Engineer: The target is a bacterial protein annotated as a catalase, possibly just one domain of it. Its sequence is: MFHPIRHFITITKHRNEVIRLCIKAGIGLQGLFHDLSKYSPTEFIPGAKYYTGKESPNNGERRETGYSLAWMHHKGRNKHHFEFWYDYDMKTKKIVPMDMPDRYIKEMFCDRVAASKTYNKKSYTQEAPLLYLTKSTAHEKMTETTYKKLLFLLKKLAKDGEKETLRFMRHCKELPTE

Our starting design, a 71-residue minibinder, is: NKKKRRKIRRRELLKIVEDFFAGSFEYFVDRVFDRFFSSGDNSEEEFKDLKQQVKEYLESLANSDDDDDYF

Folding the sequences together gives this model.
């Protein structure tokens, strides 16, 4: 069933929360451009078609067609997704993950926190993004450095809370791996 | 002749993307291909290997569920 209004509201509320977090983390200008591709026809139409309110519409598209073109389009264009940072390594002659710049790791953090709030709603806890990361296969798909930096931020979120973690992100020169 | 071969090989890589993803990864293919040429690995066998790796990577992304649980 087609739900363009509900999908539009959902992605816009998500984007607004990411912008709020990014401003506090010191990357507000970057945050203004977050997820604009979701309003393109390639991503929006499947998003409205497979909208449920309980999970990503990309899952519904994947179940019906075998993969999600909307999600593939999104990952191929958005630097805050680690899949964007795959490249050909001239030494090993293999396509491998590359380190993400810190400013995009910060945006990835904000994105994951906002998404966790959207789908967990009243069940959201400051530990939820950390638990999601550690239960996923994301470690196998990132460089060790990228994973450790994201893990550090999510552990800090779980321990010290959102305000202190965002303040740390605003003022640090380089994200720690430990 | 090298320029012509480079254009043909680029088109072949982009065709892989077009078959599955309607140009969604055009920038990825261009970036990977430029690095391949910079490495000096221009043999037909090395290019066949590159095509296979691009295909396998894109297929792995298409089958990945892990990042979608929230959106």
């Amino acid at each position: 069933m087609f739900h363009p209004i509900r999908h539009f509201i959902t992605i816009t509320k998500h984007r607004n929360e990411v912008i709020r977090l990014c401003i506090k983390a010191g990357i507000g200008l970057q945050g203004l451009f977050h997820d604009l591709s979701k309003y393109s026809p390639t991503e929006f139409i499947p998003g409205a078609k497979y909208y449920t309110g309980k999970e990503s519409p990309n899952n519904g598209e994947r179940r019906e067609t075998g993969y999600s073109l909307a999600w593939m389009h999104h990952k191929g264009r958005n630097k805050h997704h680690f899949e964007f940072w795959y490249d050909y390594d001239m030494k090993t002659k293999k396509i491998v993950p590359m380190d993400m710049p810190d400013r995009y790791i910060k945006e990835m953090f904000c994105d994951r926190v906002a998404a966790s709030k959207t789908y967990n709603k009243k069940s959201y806890t400051q530990e939820a993004p950390l638990l999601y990361l550690t239960k996923s296969t994301a470690h196998e798909k990132m460089t060790e450095t990228t994973y450790k930096k994201l893990l550090f931020l999510l552990k800090k979120l779980a321990k010290d809370g959102e305000k202190e973690t965002l303040r740390f992100m605003r003022h640090c020169k380089e994200l720690p791996t430990e | 002749n090298k320029k012509k071969r480079r254009k043909i090989r680029r088109r072949e890589l982009l065709k892989i993307v077009e078959d599955f993803f309607a140009g969604s990864f055009e920038y990825f293919v261009d970036r990977v291909f430029d690095r391949f040429f910079s490495s000096g690995d221009n043999s037909e066998e090395e290019f066949k290997d590159l095509k296979q790796q691009v295909k396998e990577y894109l297929e792995s992304l298409a089958n990945s569920d892990d990042d979608d649980d929230y959106f």

Where is the site?

Analyst: It spans a largely helical target surface around L69, W71 and M72, strands carrying Y86, D87, Y88 and K93 to I95, and a helical patch near H14 and Y119. All structures and outcomes here are predictions, with no measured affinities behind them.

Engineer: The first round is D66S, in the binder's acidic tail. What happens?

Analyst: The ranking is essentially unchanged, so the starting design remains the running best. The aspartate's backbone hydrogen-bonds to target Y132, whereas serine touches and hydrogen-bonds to target W71. The charge seems dispensable.

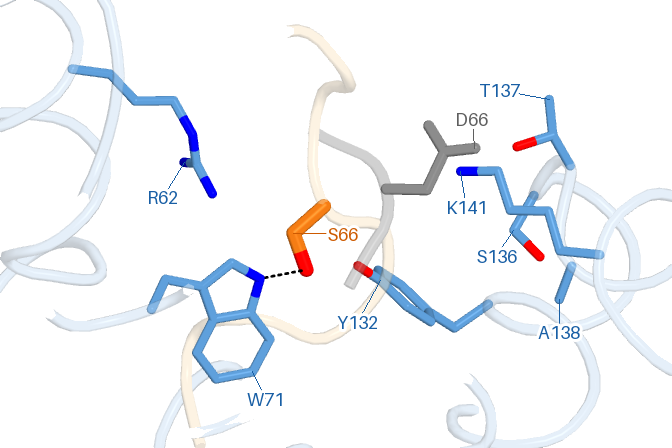
D66S near target W71 and Y132, with the old side chain gray, the new one orange and target residues blue. The close-ups each come from a single predicted structure, whose polar contacts are dashed; only those that persist from model to model count as bonds in the text.

Engineer: And D69M, further along the tail?

Analyst: It is predicted to be harmless, but is not kept. The aspartate only grazes the target, while methionine rests against target R112. Losses elsewhere, including binder S39's contact with target M90, may offset that.

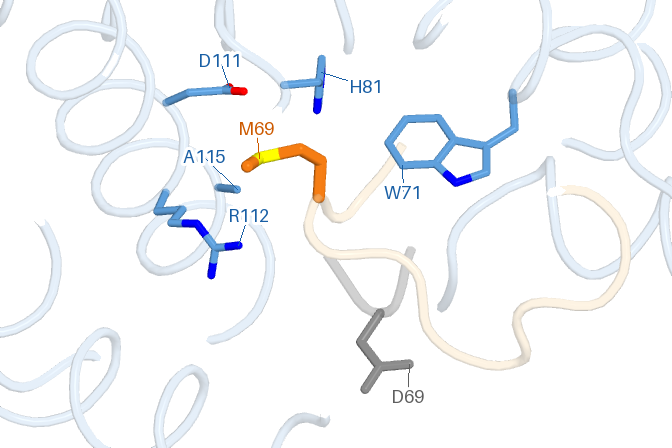
D69M near target R112 and W71, with the old binder overlaid on the new pose.

Engineer: What about R31Q+R35Q+E46K, in the second and third helices?

Analyst: That is a predicted loss. Originally, both arginines form salt bridges with target D87, and binder E46 pairs with target K93. The variant has no reliable pose, but neutralizing the arginines and reversing the glutamate's charge plausibly spoils that complementarity.

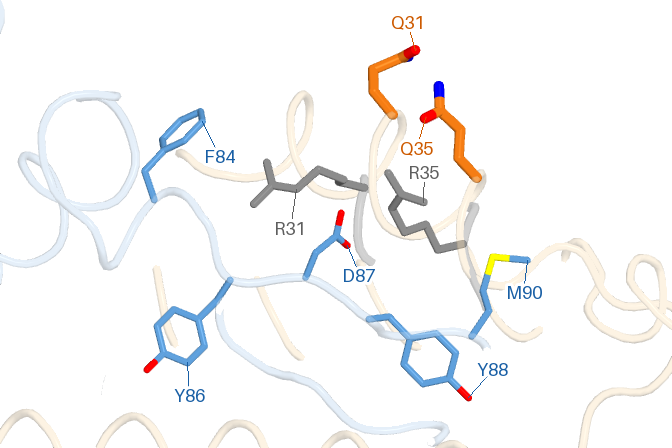
R31Q and R35Q near target Y86, D87 and Y88, with the variant overlaid on the earlier pose.

Engineer: How does F36I+E46H+Y70L+F71A fare?

Analyst: It ranks worse. In the running best, F36 lies against target Y88, E46 pairs with target K93, and the terminal aromatics cover the patch around target Y119. Losing those rings and a charge could all matter, though the variant cannot be placed confidently.

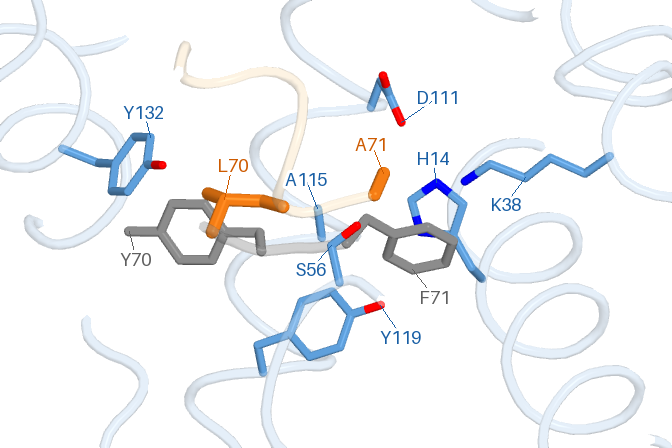
Y70L and F71A near target H14, A115 and Y119.

Engineer: Next is R31I+F36L+D67N.

Analyst: This set is predicted to weaken binding. Isoleucine cannot reproduce R31's salt bridge to target D87 or its hydrogen bonds to the backbone of target F84 and Y86. Leucine removes the ring beside target Y88, while binder D67 has little contact to lose. With the new pose uncertain, the cause stays open.

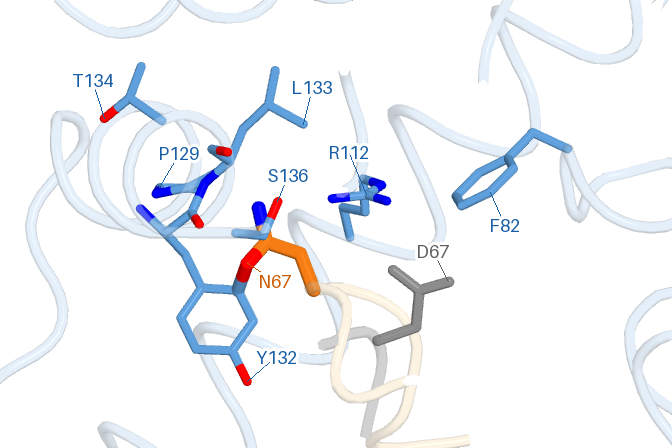
D67N near target R112 and Y132.

Engineer: What does R5L do, in the first helix?

Analyst: It brings a predicted gain and becomes the running best. Neither arginine nor leucine steadily touches the target. Elsewhere, binder L58 gains contact with target M72 while other contacts disappear, so the interface offers no clear explanation.

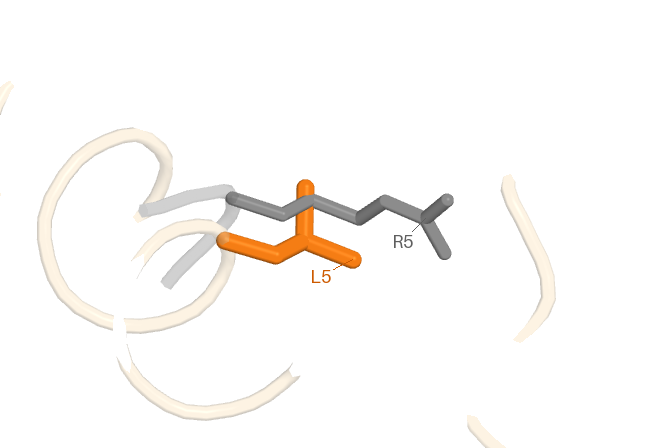
R5L, with no target residue near enough to show.

Engineer: On that background, what about F36Y+D49E+A62S+D69N?

Analyst: The combination is predicted to be harmful. Tyrosine still meets target Y88, and binder position 49 contributes little either way. Serine keeps target M72 but loses target Y67. Asparagine gives up D69's contacts in this pose with target S56, R62 and W71. The blame cannot be separated.

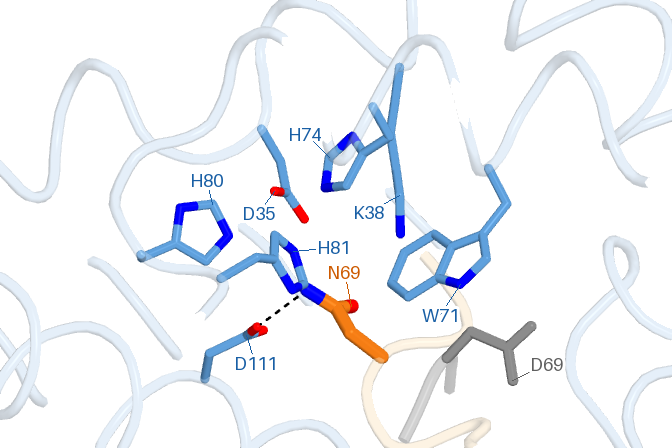
D69N near target D35, K38 and W71.

Engineer: And F28K+F36L+V54S?

Analyst: That gives a large predicted loss. In the running best, F28 sits against target Y86 and I95, F36 meets target Y88, and V54 brushes target I95. No dependable pose emerges, but lysine and serine probably suit this hydrophobic surface poorly.

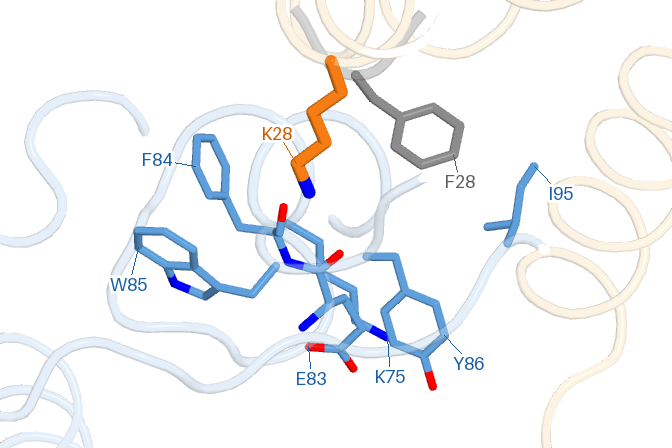
F28K near target Y86 and I95, with the variant overlaid on the earlier pose.

Engineer: How about F20M+F36W+F71Y?

Analyst: Together they are predicted to strengthen binding, and all are carried forward. Binder position 20 goes from grazing target L69 to a backbone hydrogen bond with target Y67. Tryptophan offers target Y88 a broader ring. The terminal tyrosine keeps target T10 and trades target T118 for H14. This round alone credits no single substitution.

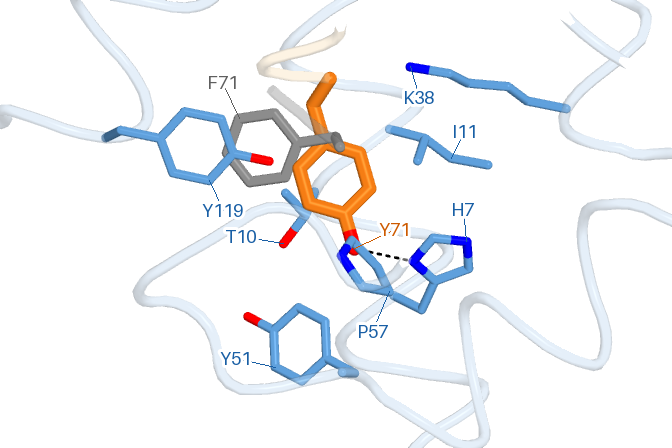
F71Y near target H7, T10 and Y119.

Engineer: Then comes Y27E+E46A+Y70D+Y71F.

Analyst: It ranks worse than the running best. Binder position 27 loses its packing against target R77, and alanine drops the salt bridge to target K93. Binder D70 pairs with target K38 but approaches the like-charged target D35, while phenylalanine spreads across the target's H14 and Y119 patch. The losses in the binder's body may outweigh the new tail contacts.

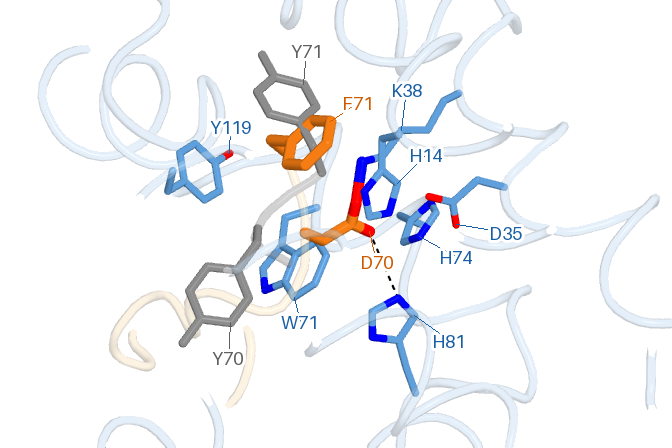
Y70D and Y71F near target H14, D35, K38 and Y119.

Engineer: What does D69E do alone?

Analyst: It is predicted to be tolerated, and the running best stands. Aspartate here pairs with target K38 but lies near target D35 and D111. The longer glutamate pairs with target R62 instead, still touching target W71, apparently an even exchange.

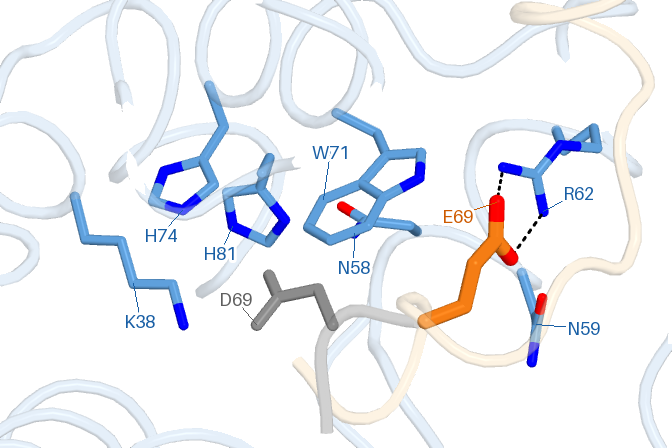
D69E near target K38, R62 and W71.

Engineer: And reverting with W36F?

Analyst: That is predicted to be damaging, so tryptophan stays. Both rings contact target Y88, but with phenylalanine, neighboring binder R35 loses target M90, and loop contacts with target L69 and M72 go too. This isolated comparison suggests the larger ring seats the binder better.

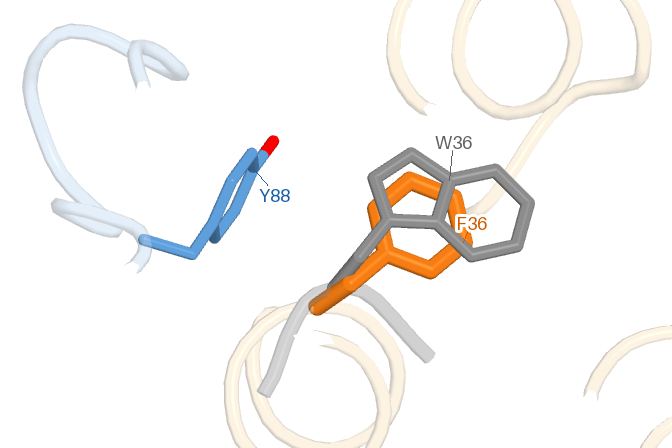
W36F beside target Y88.

Engineer: What about Q53S, in the third helix?

Analyst: It ranks far worse. Glutamine hydrogen-bonds to the backbone of target K93 and I95 and lies against target K94 and I95. Of these, serine retains only the bond to K93. It is probably too short, and lacks the amide that can both donate to and accept from an exposed strand edge.

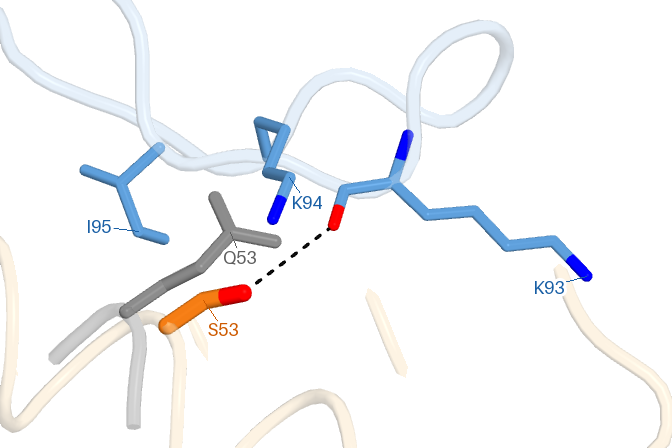
Q53S beside target K93, K94 and I95.

Engineer: Next, Y27L+R35N+L50F+A62L.

Analyst: The predicted loss is large. Binder L27 and F50 keep their predecessors' partners, target R77 and Y88, and binder L62 adds target M72 to Y67. Asparagine, however, reduces the salt bridge with target D87 to a hydrogen bond and loses target Y88 and M90. That is a plausible cause, though binder F28 also loses target I95.

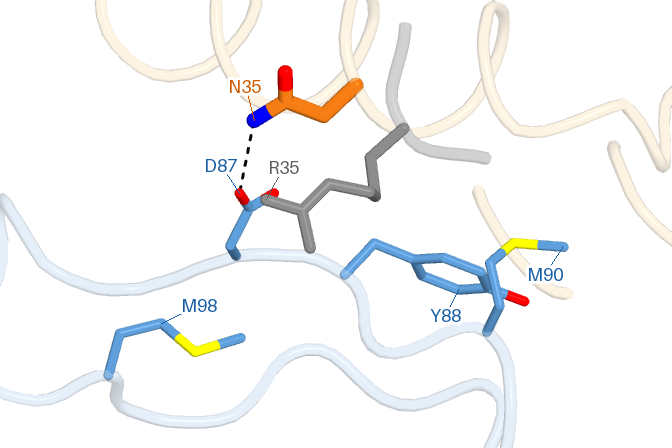
R35N near target D87, Y88 and M90.

Engineer: How does F28Y+D66L+D69E compare?

Analyst: It is predicted to weaken binding sharply. Tyrosine keeps target Y86 but loses I95, leucine forfeits a hydrogen bond to target T137, and glutamate leaves target K38 for a spot near the like-charged target E55. Since D69E alone is tolerated, suspicion falls on the other substitutions or the combination.

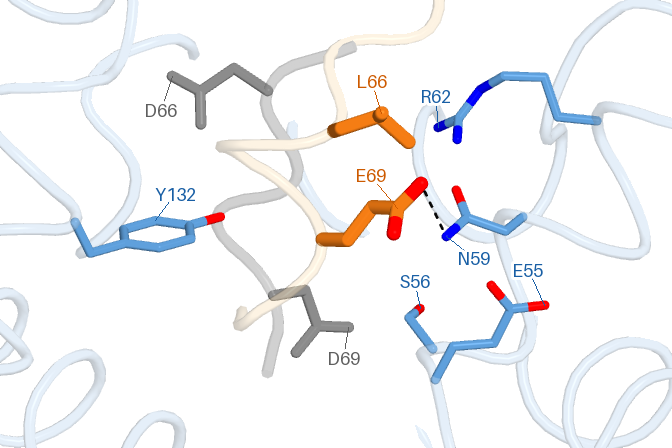
D66L and D69E near target E55, N59 and Y132, with the old binder overlaid on the new pose.

Engineer: What about L61V+A62R+Y70D+Y71F?

Analyst: This is predicted to be advantageous and becomes the running best. Valine keeps target M72 and E83 and adds K75. Arginine's long side chain extends from target Y67 to L69 and M72. Binder D70 trades aromatic packing for a salt bridge with target K38 and a hydrogen bond to target N58, while phenylalanine adds target A115, T118 and Y119. The same tail pair appears in the losing set with Y27E+E46A, so the accompanying substitutions seem to matter.

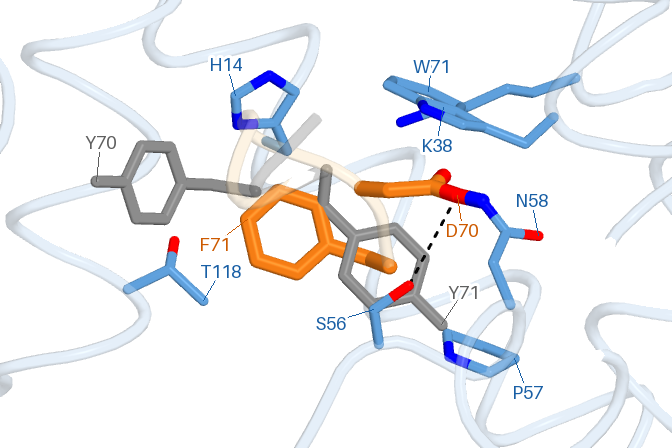
Y70D and Y71F near target H14, K38, N58 and T118.

Engineer: And D70N on that design?

Analyst: The ranking holds level, and aspartate stays. Asparagine loses the salt bridge to target K38, instead resting on target Y119 and making a backbone hydrogen bond with target S56. That salt bridge therefore looks replaceable.

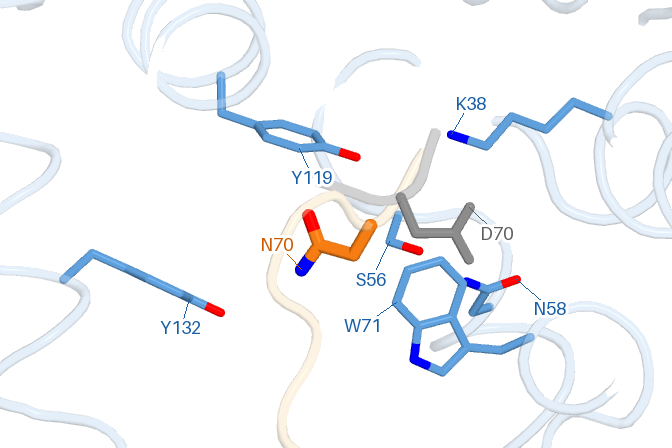
D70N near target K38, S56 and Y119.

Engineer: How does S24A+R35M+L58E+R62T do?

Analyst: It is predicted to be very harmful. Alanine loses serine's hydrogen bond to the backbone of target H73. Methionine keeps target Y88 and M90 but cannot pair with D87. Glutamate scarcely reaches target M72, where leucine packs, and threonine retains only target Y67. Any of these could contribute.

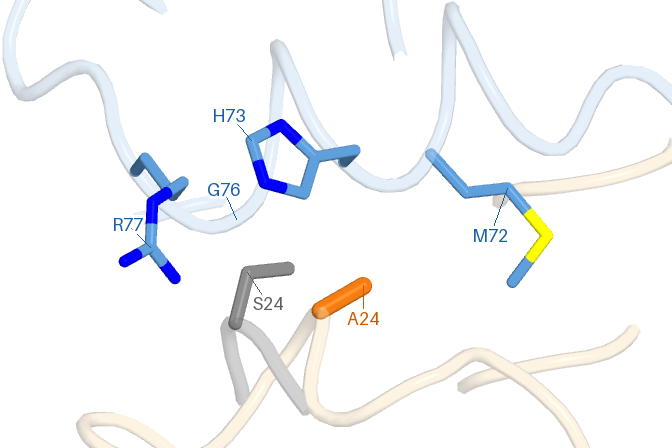
S24A near target M72, H73 and G76.

Engineer: Which design is best overall?

Analyst: The one carrying R5L+F20M+F36W+L61V+A62R+Y70D, with F71 restored. It ranks far better than the start and has a confidently predicted interface. Its sequence is: NKKKLRKIRRRELLKIVEDMFAGSFEYFVDRVFDRWFSSGDNSEEEFKDLKQQVKEYLESVRNSDDDDDDF

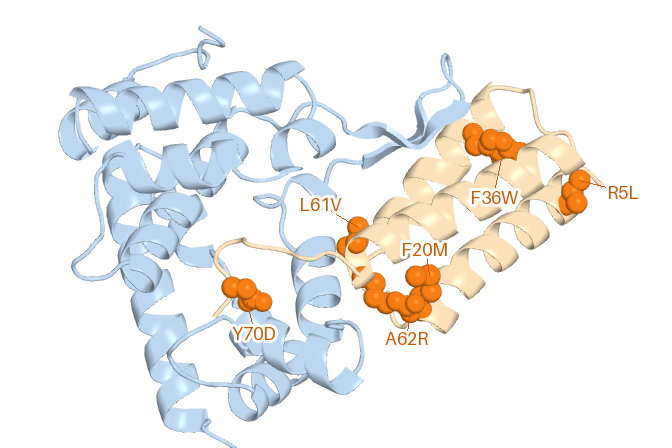
The final complex, with the target pale blue, the binder pale orange and side chains differing from the start as orange spheres.

Engineer: So what does this target want from a binder?

Analyst: The predictions most clearly favor glutamine at binder position 53, spanning the target's K93 to I95 backbone, and tryptophan at 36, against target Y88. Single substitutions support both.

Evidence from contacts and combined substitutions also favors binder F28 against target Y86 and I95, arginines at 31 and 35 facing target D87, and an acid at 46 facing target K93. Around target M72, the best model uses hydrophobic binder F25, L58 and V61 plus the long R62, with binder S24 hydrogen-bonding nearby. Binder F71 covers the target's H14 and Y119 patch, while the tail tolerates individual loss of charge at 66, 69 or 70.

The predictions argue against shortening Q53 or shrinking W36 and, less conclusively, against neutralizing the arginines that face target D87 or putting charges at binder positions 28 and 58.